The target is 8-oxo-dGTP diphosphatase from the Parcubacteria group.

Target sequence: MIYNEQPNNFIPDIEVVGCLVECDGKILLLHRHEYKSEGGKWGIPAGKIDKEDTSKESALTREIFEETGLRIKEEDLNFHRTFFVEYPNKKYFYHYHKTTLRGEAEITIEKNEHQDFIWVTPQEALTMPLITHEDHCLKDYFRIK

Starting minibinder sequence: QREPTARELAIMAEATPIRLRMAALKAQGKTQSRRYRRLAARYKSLAKELGDDDDDVFFLFLQ

This is the structural model for those sequences.
Amino acid sequence: MIYNEQPNNFIPDIEVVGCLVECDGKILLLHRHEYKSEGGKWGIPAGKIDKEDTSKESALTREIFEETGLRIKEEDLNFHRTFFVEYPNKKYFYHYHKTTLRGEAEITIEKNEHQDFIWVTPQEALTMPLITHEDHCLKDYFRIK
Amino acid sequence: QREPTARELAIMAEATPIRLRMAALKAQGKTQSRRYRRLAARYKSLAKELGDDDDDVFFLFLQ
């Protein structure tokens, strides 16, 4: 289950940050390695907030760099909303952000986690095999029915 | 792009069919089977060696 508003007594086990990286009307999707959970599916740059991180933005800057090689300033991260994600034995916050690149960027994939990347429109992204609930988040951000 | 080492490639090659077999057993409702538990234990060990987050591996179990 994914919620736009926090359910009663929703205590997360972890917090996740994610970022729509936009360039020229397209968003960056990363192709999960086949061995991982939801392997072979596509998602935005995202990861868990670690104990050493000092903020959501600091965690997200670190994750974007680790996964893509992009160096994005915290001030260029624009918060959208927190989604509340629930599985039978796991609850987490998914803090959804966006950034817009001013020009072409060189993407350097961490091959232990992802196998490739692609730039697609939001509409093209919704036709792809996305990780669970990423379609909900994309539709919410772009106001797509 | 950073390329995986030969060891990392070998671990990924072993882990992928284990994940797919676990997914098939889960679709059959067999997550309580001895086979599923052995596959899960092996998968966790391989993923941990690659530096994967234990929570990501745990999600495979709990979904």

All structures and binding outcomes described here were predicted by computer rather than measured.

Round 1 applied A10E+D52M to the binder. A10, in helix 1, had no lasting contact with the target, while the loop residue D52 lay against target Y35, hydrogen-bonded to it and formed a salt bridge with target K36. The pair was predicted to weaken binding, and the starting sequence remained the working design. The variant could not be placed reliably on the target, so its contacts offered no explanation.

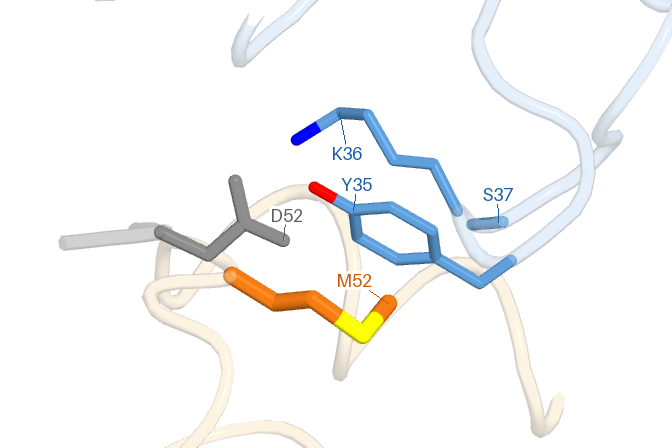
D52M beside target Y35, K36 and S37, with the old side chain in gray, the new one in orange and target residues in blue. Here and below, any dashes link polar atoms that lie close in one sampled model; only those that persist from model to model count as bonds in the text.

Round 2 tried M12R+D52M. M12, in helix 1, rested against target H33, Y35 and N112, and D52 held target Y35 and K36. This variant came out behind in the prediction and was dropped. Its bound position was also uncertain, and neither swap could be blamed alone.

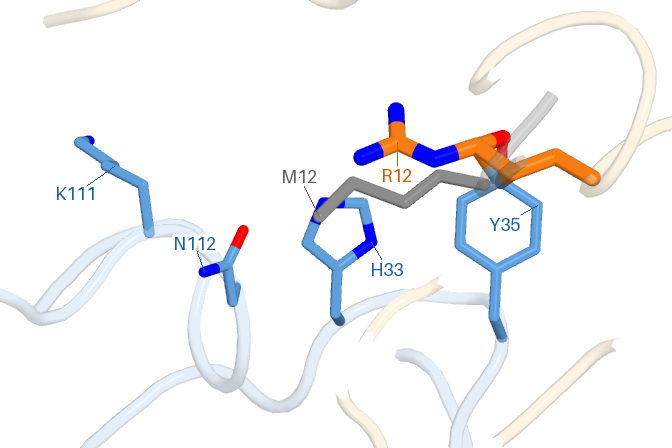
M12R with target H33, Y35, K111 and N112.

In round 3, A15M+L62V changed a helix 1 alanine that touched target Y35 and a leucine in the C-terminal loop with no regular partner. Predicted binding strengthened, and this became the working design. M15 stayed against Y35 and V62 reached target K90; binder F58 also met target I14, while binder R19 left Y35. The longer methionine may have covered the tyrosine ring better, although either swap could have supplied the gain.

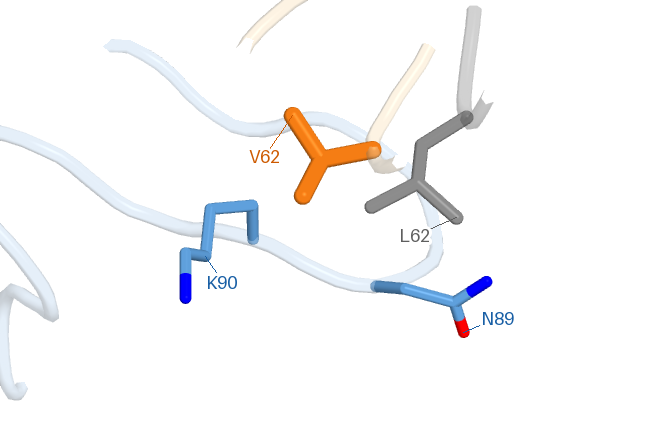
L62V with target N89 and K90.

Round 4 made Q63Y at the binder's C-terminus, where the glutamine leaned on target Y87. The prediction was essentially unchanged, and the swap was not kept. Y63 only grazed target E38, which suggested that the old contact had contributed little.

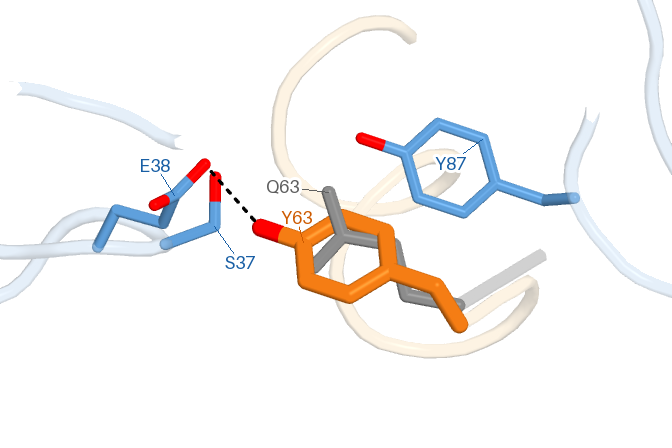
Q63Y with target S37, E38 and Y87.

Round 5 combined L20K+D52M. L20, in helix 1, had no consistent target contact, and D52 still had its hydrogen bond to target Y35 and salt bridge to K36. The pair came out ahead in the prediction and was carried forward. M52 settled against Y35, while K20 merely brushed target E34. Binder D53 and D55 gained salt bridges to target K48 and K90, respectively, binder E3 met target K111, and binder F58 lost target I14. The neighboring aspartates may have made up for the lost charge pair. Since D52M had also appeared in two losing variants, its value probably depended on the surrounding sequence.

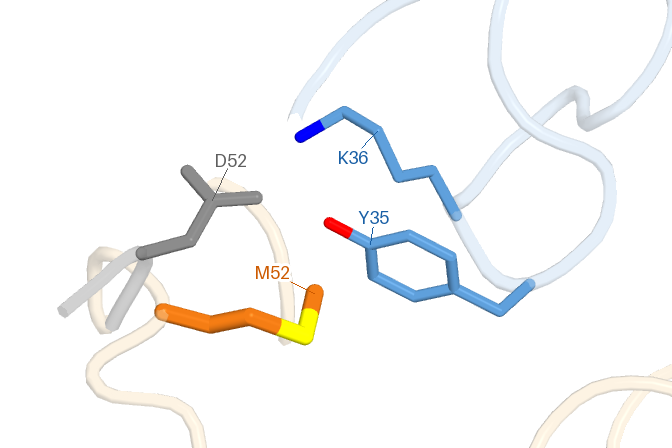
D52M with target Y35 and K36.

Round 6 introduced Q1N+E49Q. The N-terminal Q1 hydrogen-bonded to the backbone of target F65 and E66 and touched T108, whereas E49, in helix 2, had no stable partner on the target. The variant came out level in the prediction, so the working design stood. N1 only skimmed target E110, and Q49 remained unengaged.

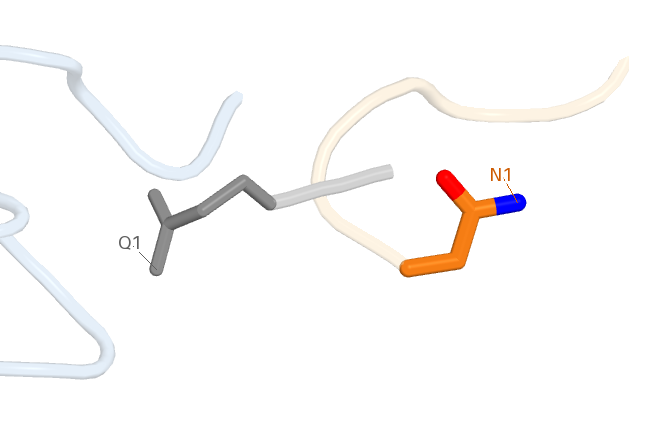
Q1N, with the old binder laid onto the new pose and no target residue near enough to draw.

Round 7 tested Q1N alone, shortening the side chain that reached target F65, E66 and T108. Predicted binding again held steady, and Q1 was retained. N1 made only glancing contact with target T108, I109 and E110, and binder E3 slipped off target K111. The terminal hydrogen bonds therefore seemed dispensable.

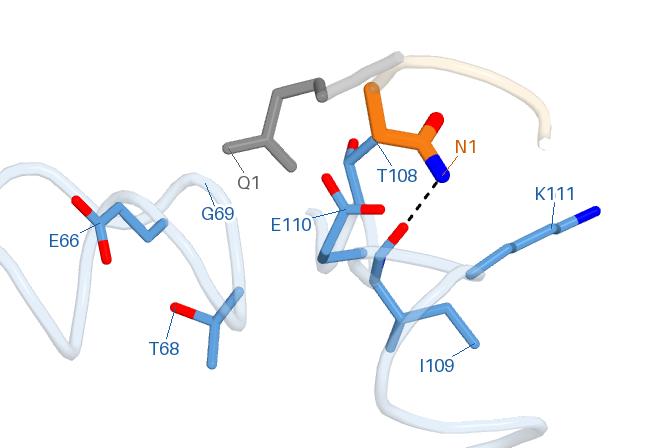
Q1N with target E66, T108, I109 and E110 among the surrounding residues.

In round 8, K44M replaced a helix 2 lysine that made no persistent contact with the target. The swap made no appreciable difference to the prediction and was set aside. M44 found no partner either, as would suit a position outside the interface.

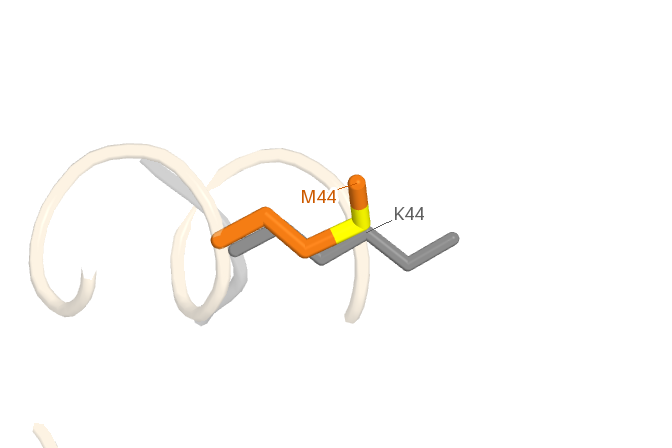
K44M, with no target residue close enough to show.

Round 9 brought M12Q+M22I, both in helix 1. M12 sat against target H33, Y35 and N112, while M22 had no regular target contact. The pair was predicted to strengthen binding and entered the working design. Q12 kept contact with H33 and Y35 and added hydrogen bonds to H33 and N112; I22 stayed out of the interface. Glutamine has roughly methionine's reach but ends in an amide, which plausibly suited these polar neighbors, though this round did not separate the swaps.

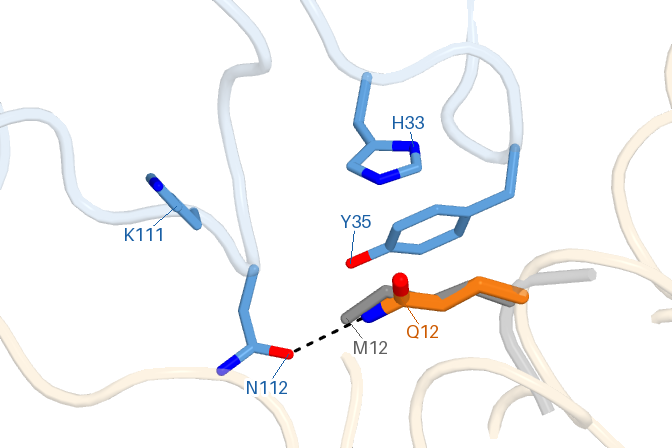
M12Q with target H33, Y35, K111 and N112.

Round 10 made E8D+R19K in helix 1. E8 lightly touched target N112. R19 formed a salt bridge with target E34, hydrogen-bonded to the backbone of E34, K36 and G39, and lay along the latter two. The variant fell far behind in the prediction and was discarded. D8 still brushed N112, but K19 kept only the backbone hydrogen bond to E34. The likely cause was that lysine, despite its equal charge, could not reproduce the spread of hydrogen bonds from arginine's flat guanidinium group.

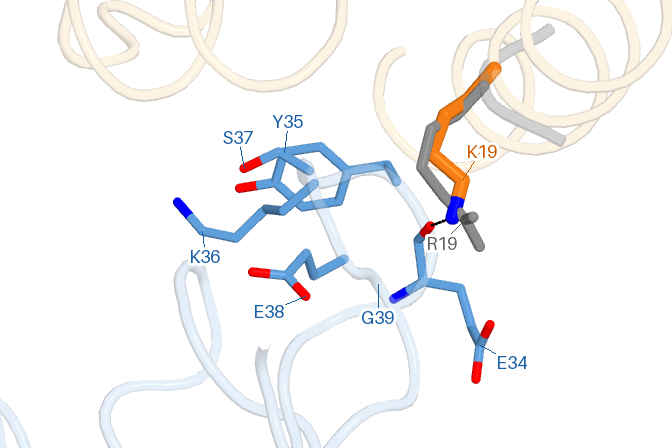
R19K beside the target loop from E34 to G39.

In round 11, the swaps were Q1W+D55A. Q1 hydrogen-bonded to the backbone of target F65, and D55, in helix 3, touched target I14 and paired with K48 and K90. Predicted binding weakened, so neither was kept. W1 lay against target E110, and A55 touched K48 but could form no salt bridge. Binder D56 gained a salt bridge to target R32 and binder V62 met K90, while binder Q12 and F59 lost their snug contact with target H33 and K90, respectively. Removing a negative charge between two lysines was a plausible cause.

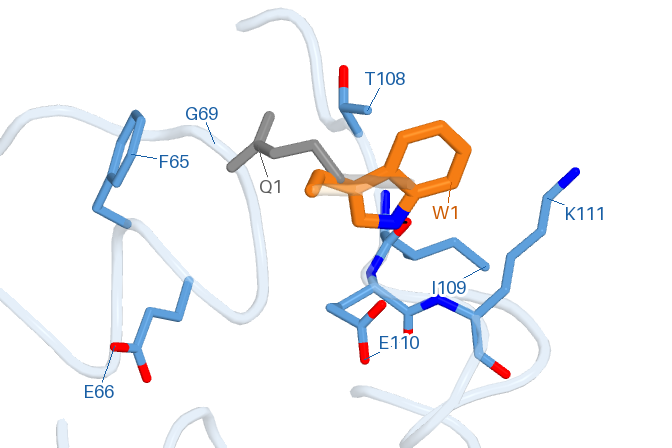
Q1W with nearby target residues including F65, E66, T108 and E110.

Round 12 tried P4L+T16K. P4, in the N-terminal loop, rested on target K111 and N112; T16, in helix 1, touched target E34 and hydrogen-bonded to the backbone of Y35. The pair was predicted to weaken binding greatly and was rejected. L4 retained only N112, and K16 had no lasting contact. Binder R19 now lay against E34 but lost its salt bridge there and its hydrogen bond to the target K36 backbone, and binder E3 no longer rested on K111. New contacts from binder Y43 to Y35 and binder L60 to K36 did not compensate. A long lysine in place of the compact threonine may have disturbed the neighboring arginine.

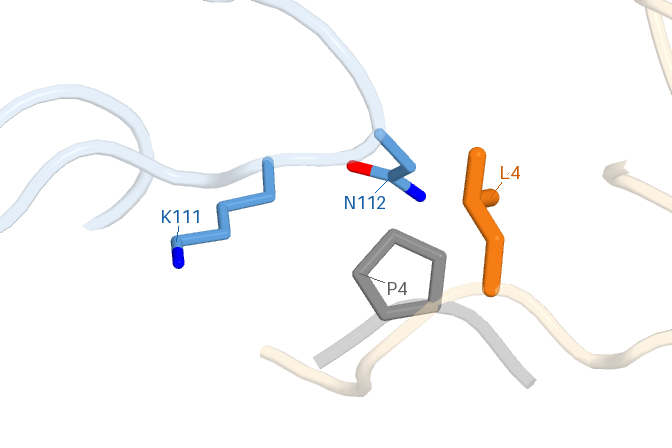
P4L with target K111 and N112.

Round 13 applied R19Y+Y43W. R19 held target E34, K36 and G39, and Y43, in helix 2, hydrogen-bonded to the backbone of target Y35. The prediction put this variant far behind the working design, which stayed in place. No dependable bound arrangement emerged, but losing both the guanidinium and the hydroxyl may have loosened the grip on this loop.

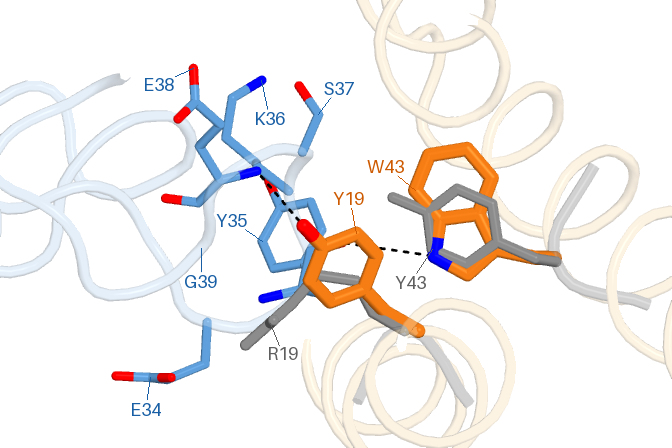
R19Y+Y43W beside target residues E34 through G39.

Round 14 combined P4F+Q12M. P4 contacted target K111 and N112, while Q12 hydrogen-bonded to target H33 and N112 and lay against H33 and Y35. The variant came out behind in the prediction and was not adopted. F4 preserved the proline's contacts, but M12 touched only Y35. Binder M52 gained target K36, and binder E3 lost its hold on K111, including a salt bridge. The missing amide was a likely contributor.

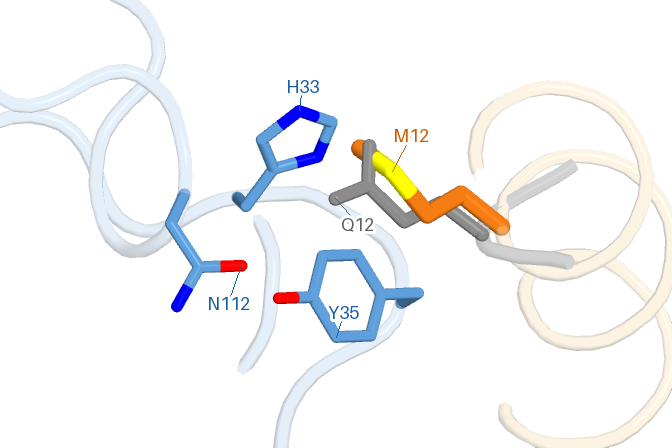
Q12M with target H33, Y35 and N112.

In round 15, M15A+R34A changed the methionine lying on target Y35 and a helix 2 arginine with no settled target contact. Binding was predicted to weaken, and both residues were retained. A15 scarcely reached Y35, and binder A34 remained uninvolved. Together with round 3, this suggested that a longer side chain at position 15 helped cover the ring, although neither round isolated it.

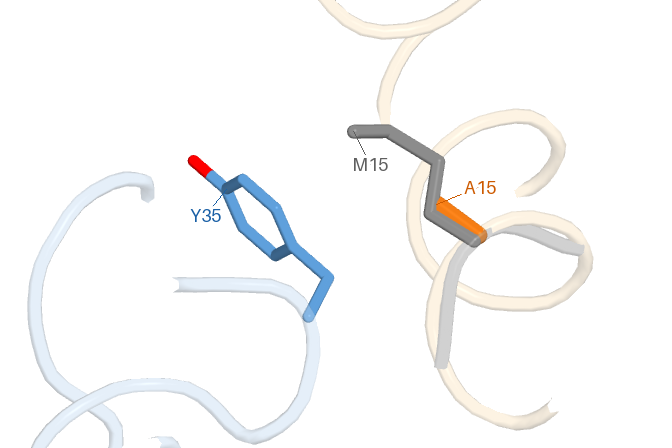
M15A with target Y35.

Round 16 made Q12I alone, replacing the glutamine that engaged target H33, Y35 and N112. It came out behind in the prediction, so Q12 stayed. I12 touched only Y35, and binder E3 again lost its contact and salt bridge with target K111. This single swap supported the inference that the site preferred a hydrogen-bonding amide to a purely hydrophobic side chain.

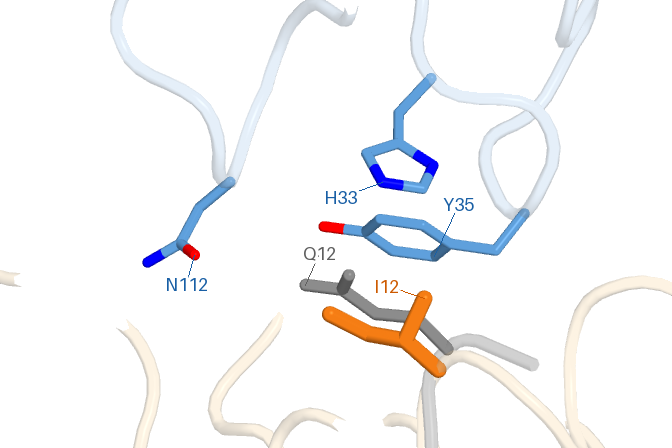
Q12I with target H33, Y35 and N112.

Round 17 introduced P4Q+F58Q. P4 lay against target K111 and N112, and F58, in helix 3, against target K90. The prediction was about even, leaving the working design unchanged. Q4 touched K111 and hydrogen-bonded to its backbone and to N112, while Q58 hydrogen-bonded to K90. Binder D55 and V62 gained contact with target K48 and K90, respectively, but binder E3 lost K111. The gains and losses may have canceled.

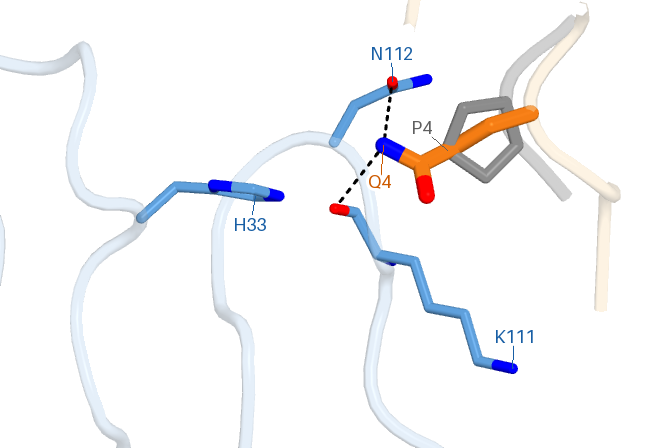
P4Q with target H33, K111 and N112.

Round 18 tested A23D, at a helix 1 position with no sustained target contact. The swap was predicted to strengthen binding and was kept. D23 had no sustained contact either, so the contacts did not explain the gain.

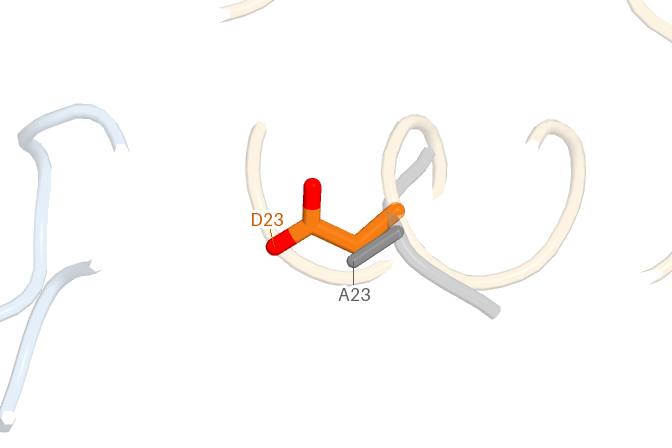
A23D, with no target residue within drawing range.

The best design thus carried M12Q+A15M+L20K+M22I+A23D+D52M+L62V. It came out far ahead of the start in the prediction, with a confidently modeled interface.

Final sequence: QREPTARELAIQAEMTPIRKRIDALKAQGKTQSRRYRRLAARYKSLAKELGMDDDDVFFLFVQ

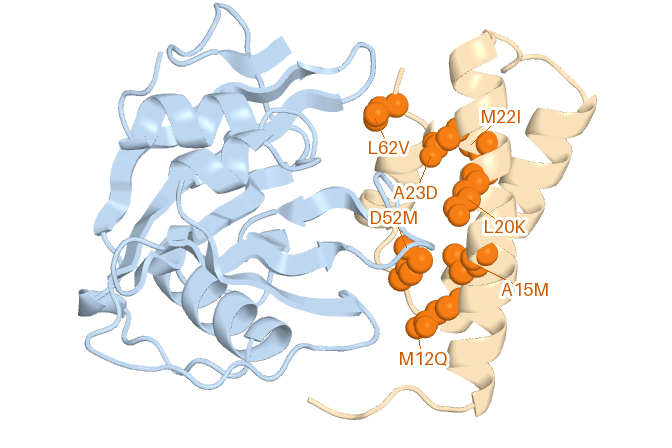
The whole final complex, with the target in pale blue, the binder in pale orange and side chains that differ from the start as orange spheres.

The predictions favored a binder that gripped the target loop from H33 to G39 with both polar and hydrophobic groups. Binder R19 paired with target E34 and hydrogen-bonded to the loop's backbone, which the hydroxyl-bearing binder residues T16 and Y43 also held. Glutamine at binder position 12 linked target H33 and N112, and the hydrophobic binder residues M15, L50 and M52 gathered around target Y35. At a second patch, acidic binder D53 and D55 met the target lysines K48 and K90, while aromatic binder F59 lay among target I14, Y87, K90 and Y92. The binder's ends and position 44 tolerated some change. The predictions argued against a hydrophobic residue at binder position 12 and, on the evidence of paired swaps, against replacing R19, putting lysine at position 16, or trimming M15 or D55 to alanine.